# Designing a minibinder for the SRCR domain of M160

The target was the SRCR domain of human scavenger receptor cysteine-rich type 1 protein M160.

Target sequence: LRLVGGTNRCMGRVELKIQGRWGTVCHHKWNNAAADVVCKQLGCGTALHFAGLPHLQSGSDVVWLDGVSCSGNESFLWDCRHSGTVNFDCLHQNDVSVICS

Starting binder: SSEEKIDELGEKYFDSGDPEKIFDFFLEFRKDEYGGPALIYLKYRIKEYLREGKRKLLEDIVEVAEERFKDEEDENAKNLKEFMEAVKERLNQ

Predicted complex (target, then binder):
């Protein structure tokens, strides 16, 4: 897990490394609790709960997660519920970013 | 590392093209801390098969999933079942 394109390691686009590739997370169903899980997992405190940030240009070709919805108690982002549907509408313009505090 | 182990086994199981081995991958890793990444990778590969039009392989995958996970109740299994039902629905369109 990492945050990319922010001014420090606690701010940016959310990326996961799976199969040796960094990929992004789609907005669909993304909630404030999920942003908190990302920040806590990285040792970056809690999220500022902003809706939407300008995406920084992505070098990634993969969207790993869609429909992420967390309770807030999860230790890792991939322990959260994610989409039980097939959705091909996730493009990099839908990539999630967070700001941690 | 667990990530390197998942990457190595993922290639072995998915490149076989055998639906039974695809779910062997998920069952092998769902018990450990990296069960979440295994589920994400499984969904990714199945979506690739959908995009590639591998209908027969996907029909076989759906059948194996329905048999293997009908009695499984953990969160990753529930999420997988939900996803596989969506895949089945897509194939019927």
């Amino acid at each position: 897990l990492r945050l990319v394109g922010g001014t420090n390691r606690c701010m940016g686009r959310v990326e996961l490394k799976i199969q040796g590739r960094w990929g992004t997370v789609c907005h669909h169903k993304w909630n404030n609790a999920a942003a908190d899980v990302v920040c806590k997992q990285l040792g970056c405190g809690t999220a500022l709960h902003f809706a939407g940030l300008p995406h920084l240009q992505s070098g990634s070709d993969v969207v790993w997660l869609d429909g992420v919805s967390c309770s807030g108690n999860e230790s890792f982002l991939w322990d959260c519920r994610h989409s039980g549907t097939v959705n091909f509408d996730c493009l990099h313009q839908n990539d999630v970013s967070v700001i941690c505090s | 590392s667990s990530e390197e182990k998942i990457d190595e086994l993922g290639e072995k199981y998915f490149d076989s093209g055998d639906p039974e081995k695809i779910f062997d991958f998920f069952l092998e890793f769902r018990k450990d801390e990296y069960g979440g990444p295994a589920l994400i990778y499984l969904k990714y590969r199945i979506k690739e098969y959908l995009r590639e039009g591998k209908r027969k392989l996907l029909e076989d995958i759906v059948e194996v999933a329905e048999e293997r996970f009908k009695d499984e109740e953990d969160e990753n299994a529930k999420n997988l079942k939900e996803f596989m039902e969506a895949v089945k629905e897509r194939l019927n369109q």

All structures and binding effects described here, however believable, were computed rather than measured.

## Ile6Phe + Lys21Leu + Asn79Arg

This mutant was predicted to improve binding slightly and became the incumbent, the best design so far. In binder helix 5, Asn79 had hydrogen-bonded to the backbone of target His82; arginine instead reached the backbone of target Asp79 and Cys80, plausibly because its long side chain donates well to carbonyls. In helix 1, isoleucine had only grazed target Gln19, whereas the larger Phe6 lay against both Ile18 and Gln19. Binder position 21 stayed outside the interface. No single change could be credited.

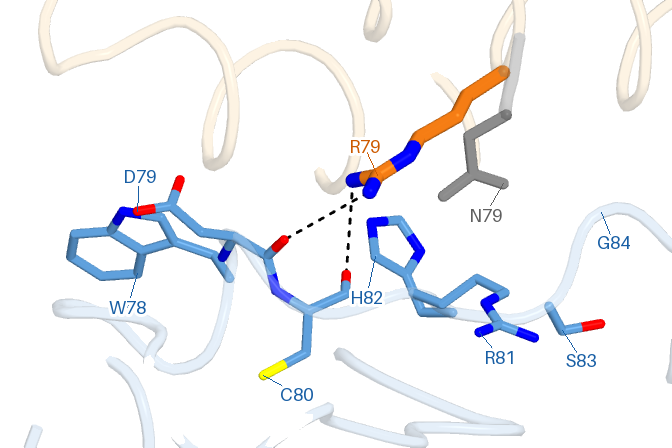
Asn79Arg beside target Asp79, Cys80 and His82, with the old side chain gray, the new one orange and target residues blue. These views use one predicted model apiece and draw its polar contacts as dashes; only those that persist from model to model count as bonds in the text.

## Asp7Asn + Ile61Leu

The calculation slightly favored this pair, and both changes were kept. Binder residue 7 lost its negative charge and still rested against target Gln19, but now hydrogen-bonded through its own backbone. Binder position 61, in helix 4, made no lasting contact either way, so the contacts explained little.

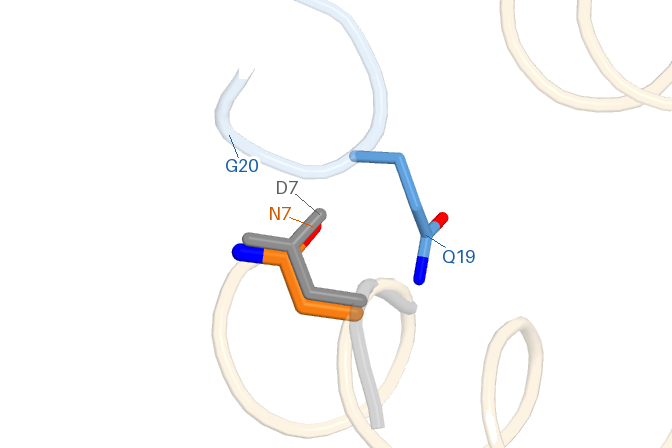
Asp7Asn beside target Gln19 and Gly20.

## Leu50Gln + Glu82Lys + Arg90Ser

These changes were expected to hurt and were dropped. Lysine at binder position 82 replaced a salt bridge to target Arg81 with a probably repulsive pairing of positive charges. In helix 3, Leu50 had covered target Val86 and Phe88, but polar glutamine kept only Val86. The binder's short Ser90 also loosened its contact with that valine.

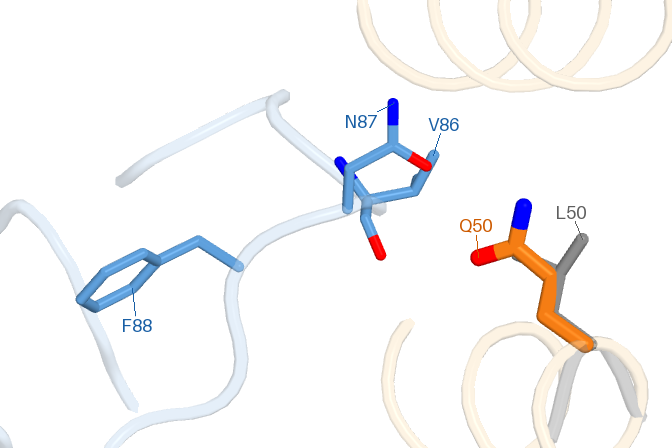
Leu50Gln near target Val86, Asn87 and Phe88.

## Tyr44Val + Arg79Tyr + Ala86Ile

By the model, this mutant was less likely to bind than the incumbent. Binder Tyr44 had hydrogen-bonded to target Arg21 and lain against Val62 and Trp64; valine, lacking both ring and hydroxyl, retained only Trp64. That loss may have outweighed the new bonds from binder Tyr79 to target His82 and Ser83, and the packing of Ile86 against target Val86 and Phe88.

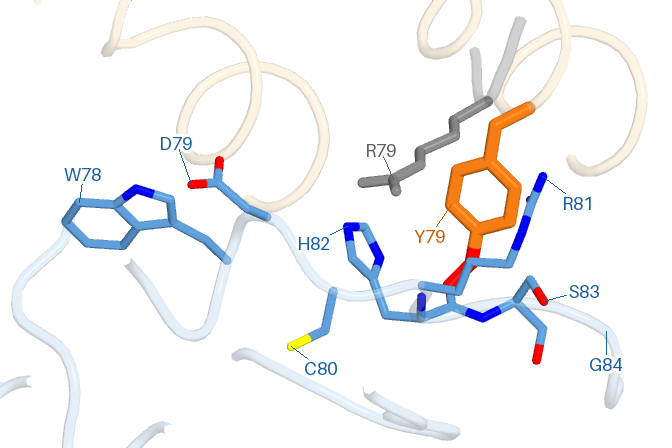
Arg79Tyr along target residues Trp78 to Gly84.

## Gly10Gln + Pro37Met + Arg79Tyr

The calculation disfavored this combination. Binder Gln10 gained a hydrogen bond to target Gln19, and Met37 added target Ile18 to its Trp78 contact. However, binder Tyr79 merely leaned on target Arg81, giving up arginine's backbone bonds. Removing proline near the start of helix 3 may also have cost rigidity.

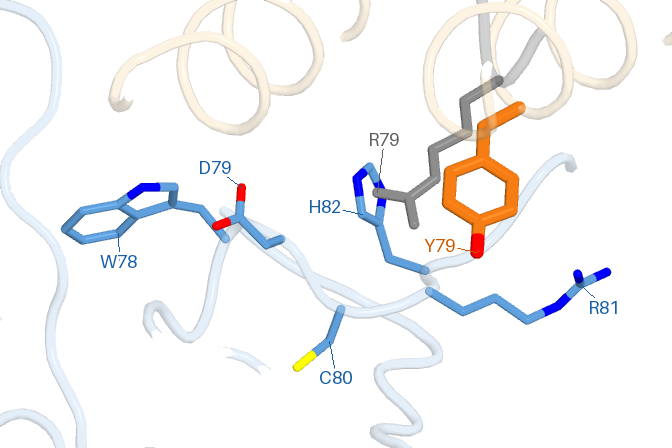
Arg79Tyr near target Asp79, Cys80 and Arg81.

## Leu50Val + Ala86Ser + Val87Trp

Together these changes were predicted to impair binding. The shorter valine at binder position 50 no longer reached target Val86 or Phe88. Binder Ser86 bonded to the backbone of target Gly84, and Trp87 settled against target Val86, apparently without compensating. Elsewhere, binder Tyr44 lost its bond to target Arg21.

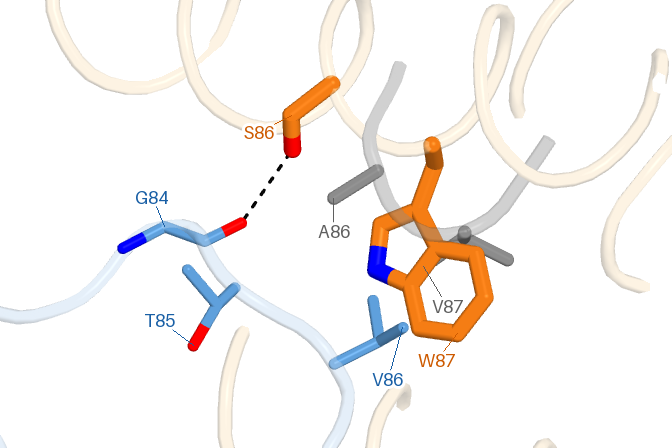
Ala86Ser + Val87Trp beside target Gly84, Thr85 and Val86.

## Glu33Trp + Pro37Phe + Glu82Tyr

This mutant was far less likely to bind, by the model. In the incumbent, Pro37 had sat against target Trp78, loop residue Glu33 had brushed the same ring, and Glu82 had paired with target Arg81. Three bulky aromatics may have spoiled that fit, but the binder could not be placed reliably, leaving the new contacts unknown.

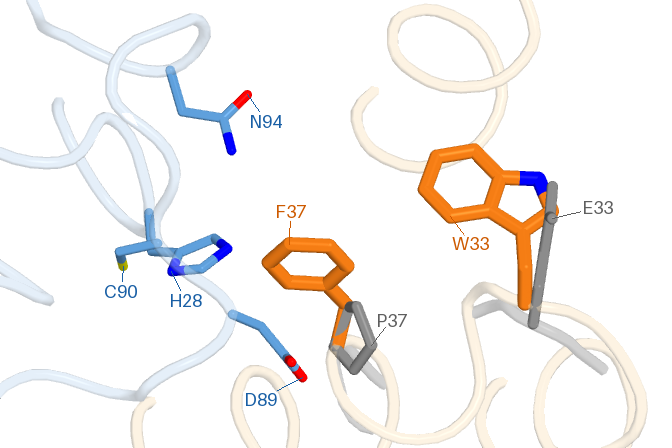
Pro37Phe + Glu33Trp, with the old binder laid onto the new pose, near target His28, Asp89, Cys90 and Asn94.

## Asn7Arg + Lys43Leu + Arg79Glu

The changes were expected to hurt slightly, so the incumbent stayed. Lys43, in binder helix 3, had hydrogen-bonded to target His82 and the Ser83 backbone; nonpolar leucine could only rest against Ser83. Binder Glu79 gave up arginine's contacts but bonded to that same serine, perhaps softening the loss. Binder Arg7 behaved much like asparagine.

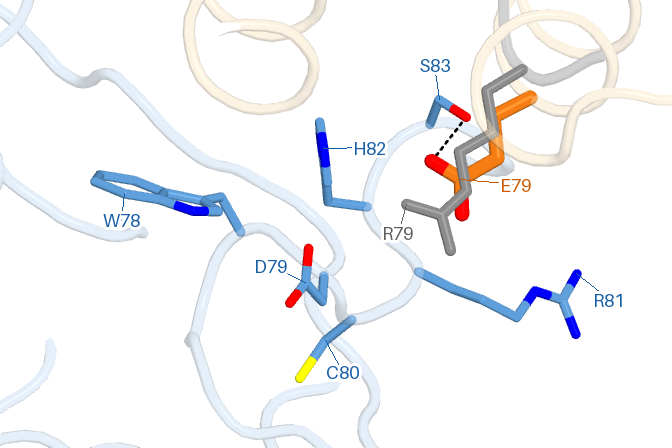
Arg79Glu near target Asp79, Cys80 and Ser83.

## Lys31Gly + Glu73Lys + Ala86Ser

This mutant was predicted to improve binding, and all three changes entered the incumbent. Binder Ser86 kept alanine's contact with target Thr85 and added a hydrogen bond to the Val86 backbone, a role suited to a small hydroxyl. Binder Lys47 gained a bond to the backbone of target Asn87, and both Lys47 and Arg90 met target Phe88.

Serine had also appeared in a disfavored mutant, with different companions and a different bond, so it guaranteed nothing. The two loop changes made no lasting target contact but might have acted indirectly.

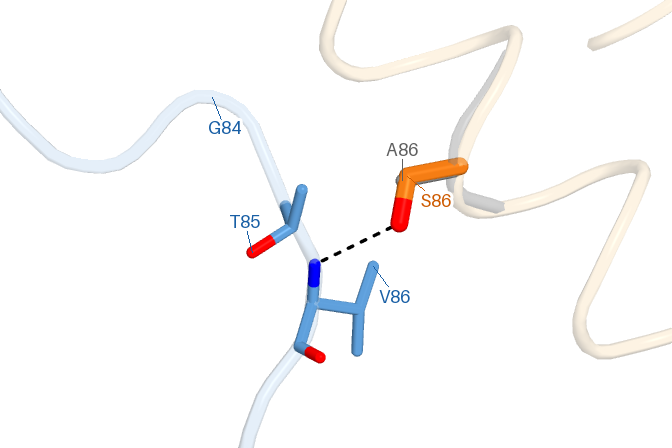
Ala86Ser beside target Gly84, Thr85 and Val86.

## Tyr34Arg + Tyr49Trp

Against the new incumbent, this pair was disfavored by the calculation. Neither binder tyrosine had engaged the target. Afterward, Arg34 only skimmed target Lys17, and Trp49 remained out of contact. Binder Lys47 lost its bond to target Asn87, but the contacts offered no clear cause.

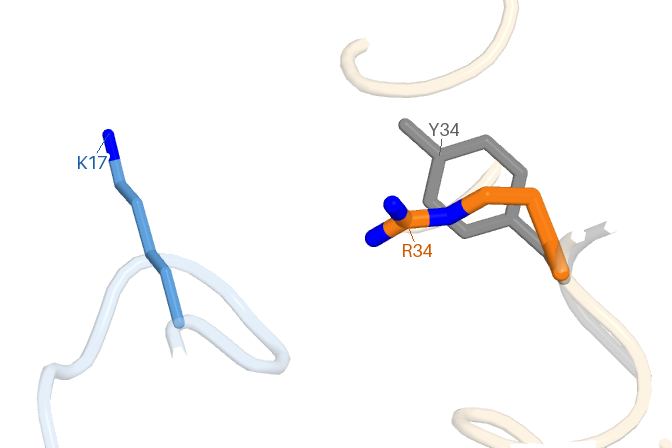
Tyr34Arg near target Lys17.

## Ser2Met + Asp24Lys + Asn76Met

These changes were expected to hurt. All three lay outside the interface, and only Met76 came to brush target Trp78 and Asp79. The cost may have been indirect: binder Tyr44 let go of target Arg21, and Lys47 traded target Asn87 and Phe88 for Asp66 and Val86.

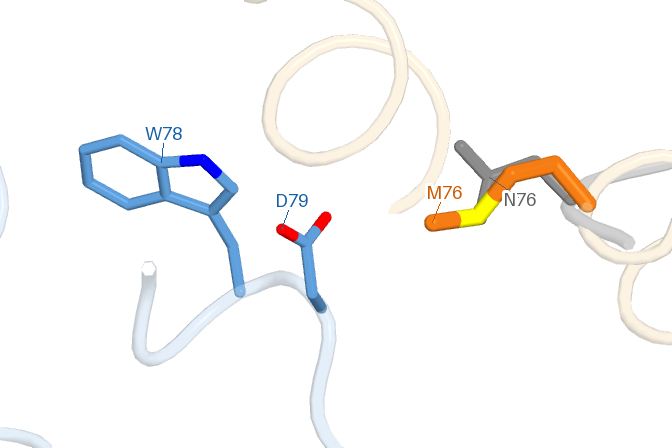
Asn76Met near target Trp78 and Asp79.

## Glu11Ser + Phe83Ser + Val87Thr

The model rated this mutant less likely to bind. Phe83, in binder helix 5, had covered target Thr85 and Val86, while serine scarcely reached Gly84. Lost hydrophobic packing seemed the likeliest cause, since binder positions 11 and 87 had made only glancing contact.

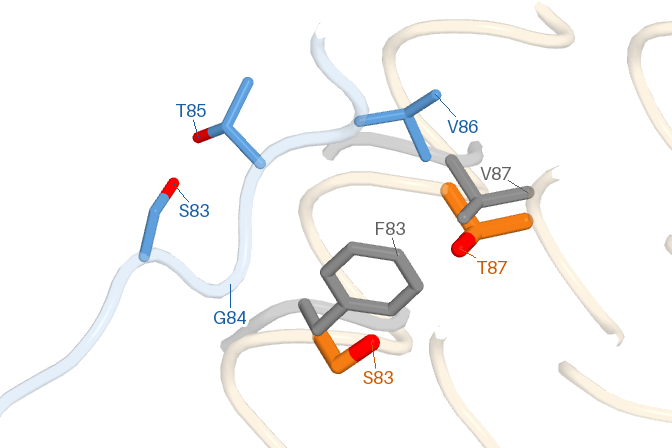
Phe83Ser + Val87Thr along target residues Ser83 to Val86.

## Phe6Ile + Asn7Asp + Arg79Glu

This combination was predicted to impair binding. Restoring the binder's original helix 1 residues removed the packing of position 6 against target Ile18. Binder Glu79 bonded to the backbone of target His82 instead of Asp79 and Cys80; a carboxylate cannot donate hydrogen bonds as arginine does.

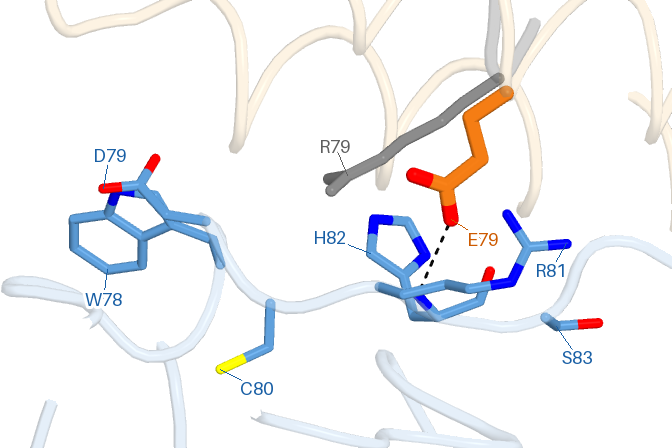
Arg79Glu near target Asp79, Cys80 and His82.

## Asp74Ser + Arg90Lys

The calculation disfavored these two changes. Lysine preserved the charge at binder position 90 but moved from target Phe88 to Val86, suggesting that arginine's flat tip better suited the ring. Binder loop position 74 made no lasting contact, though an indirect effect remained possible: binder Arg79 lost its bond to target Asp79 and approached the like-charged target Arg81.

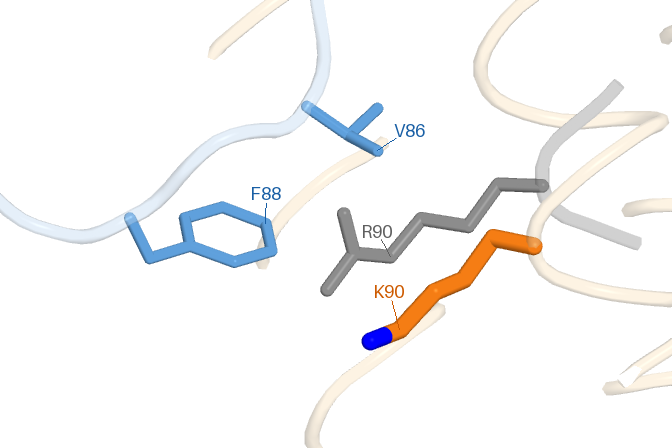
Arg90Lys beside target Val86 and Phe88.

## Arg79Ser + Glu82Leu + Ser86Tyr

These helix 5 changes were expected to hurt. Binder Ser79 seemed too short for the backbone bonds to target Asp79 and Cys80, and Leu82 lost touch with target Gly84. Binder Tyr86 still lay against target Thr85 but lacked serine's bond to the Val86 backbone.

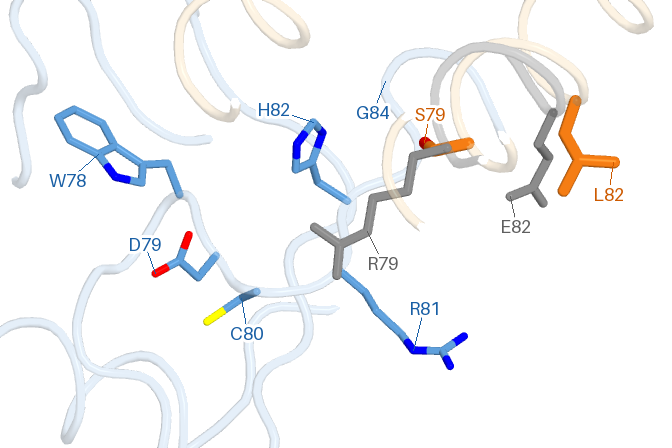
Arg79Ser + Glu82Leu near target Asp79, Cys80, His82 and Gly84.

## Glu11Tyr + Arg51Trp

This pair was predicted to impair binding greatly. Like the residues they replaced, binder Tyr11 only grazed target Gln19 and Trp51 lay against target Phe88. Elsewhere, binder Asn7 lost target Gln19, and Tyr44 its bond to target Arg21. The added bulk may have shifted the binder, but the contacts did not explain so large an effect.

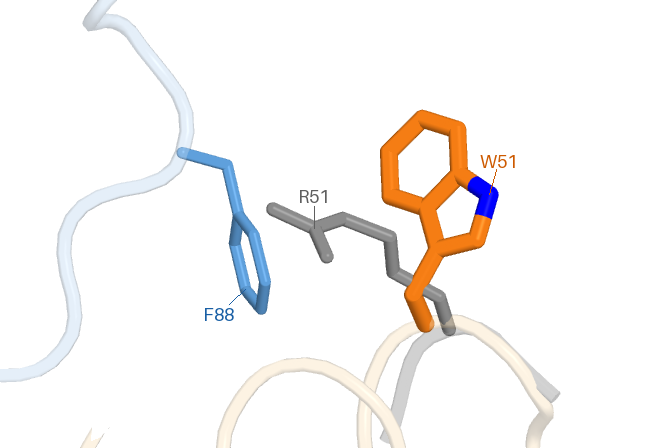
Arg51Trp beside target Phe88.

## The resulting design

The best design carried Ile6Phe + Asp7Asn + Lys21Leu + Lys31Gly + Ile61Leu + Glu73Lys + Asn79Arg + Ala86Ser. By the model, it was far more likely to bind than the starting binder, although confidence in its interface was only moderate.

Final binder: SSEEKFNELGEKYFDSGDPELIFDFFLEFRGDEYGGPALIYLKYRIKEYLREGKRKLLEDLVEVAEERFKDEKDENAKRLKEFMESVKERLNQ

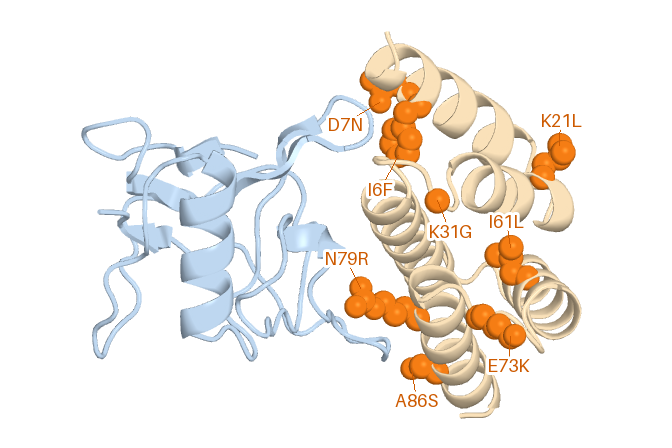
The final complex, with the target pale blue, the binder pale orange and side chains differing from the start as orange spheres.

## What the predictions favored

Because changes always came in groups, the preferences at single positions remained inferences. The favored designs kept a hydrophobic center on binder helix 3, with Pro37 against target Trp78, and Ile40, Tyr41 and Tyr44 around target Ile18 and Trp64. In helix 1, aromatic Phe6 and neutral Asn7 met target Ile18 and Gln19. A second patch, target Thr85, Val86 and Phe88, suited the binder's sizeable nonpolar Leu50 and Phe83, flanked by the long Lys47, Arg51 and Arg90.

Along the target backbone from Asp79 to Asn87, the predictions favored hydrogen-bond donors on the binder: long ones at Lys43, Lys47 and Arg79, and a small one at Ser86. They disfavored mutants that shrank binder residues 44, 50 or 83, replaced Arg79, put positive charge beside target Arg81, or added bulky aromatics around the rim of the interface.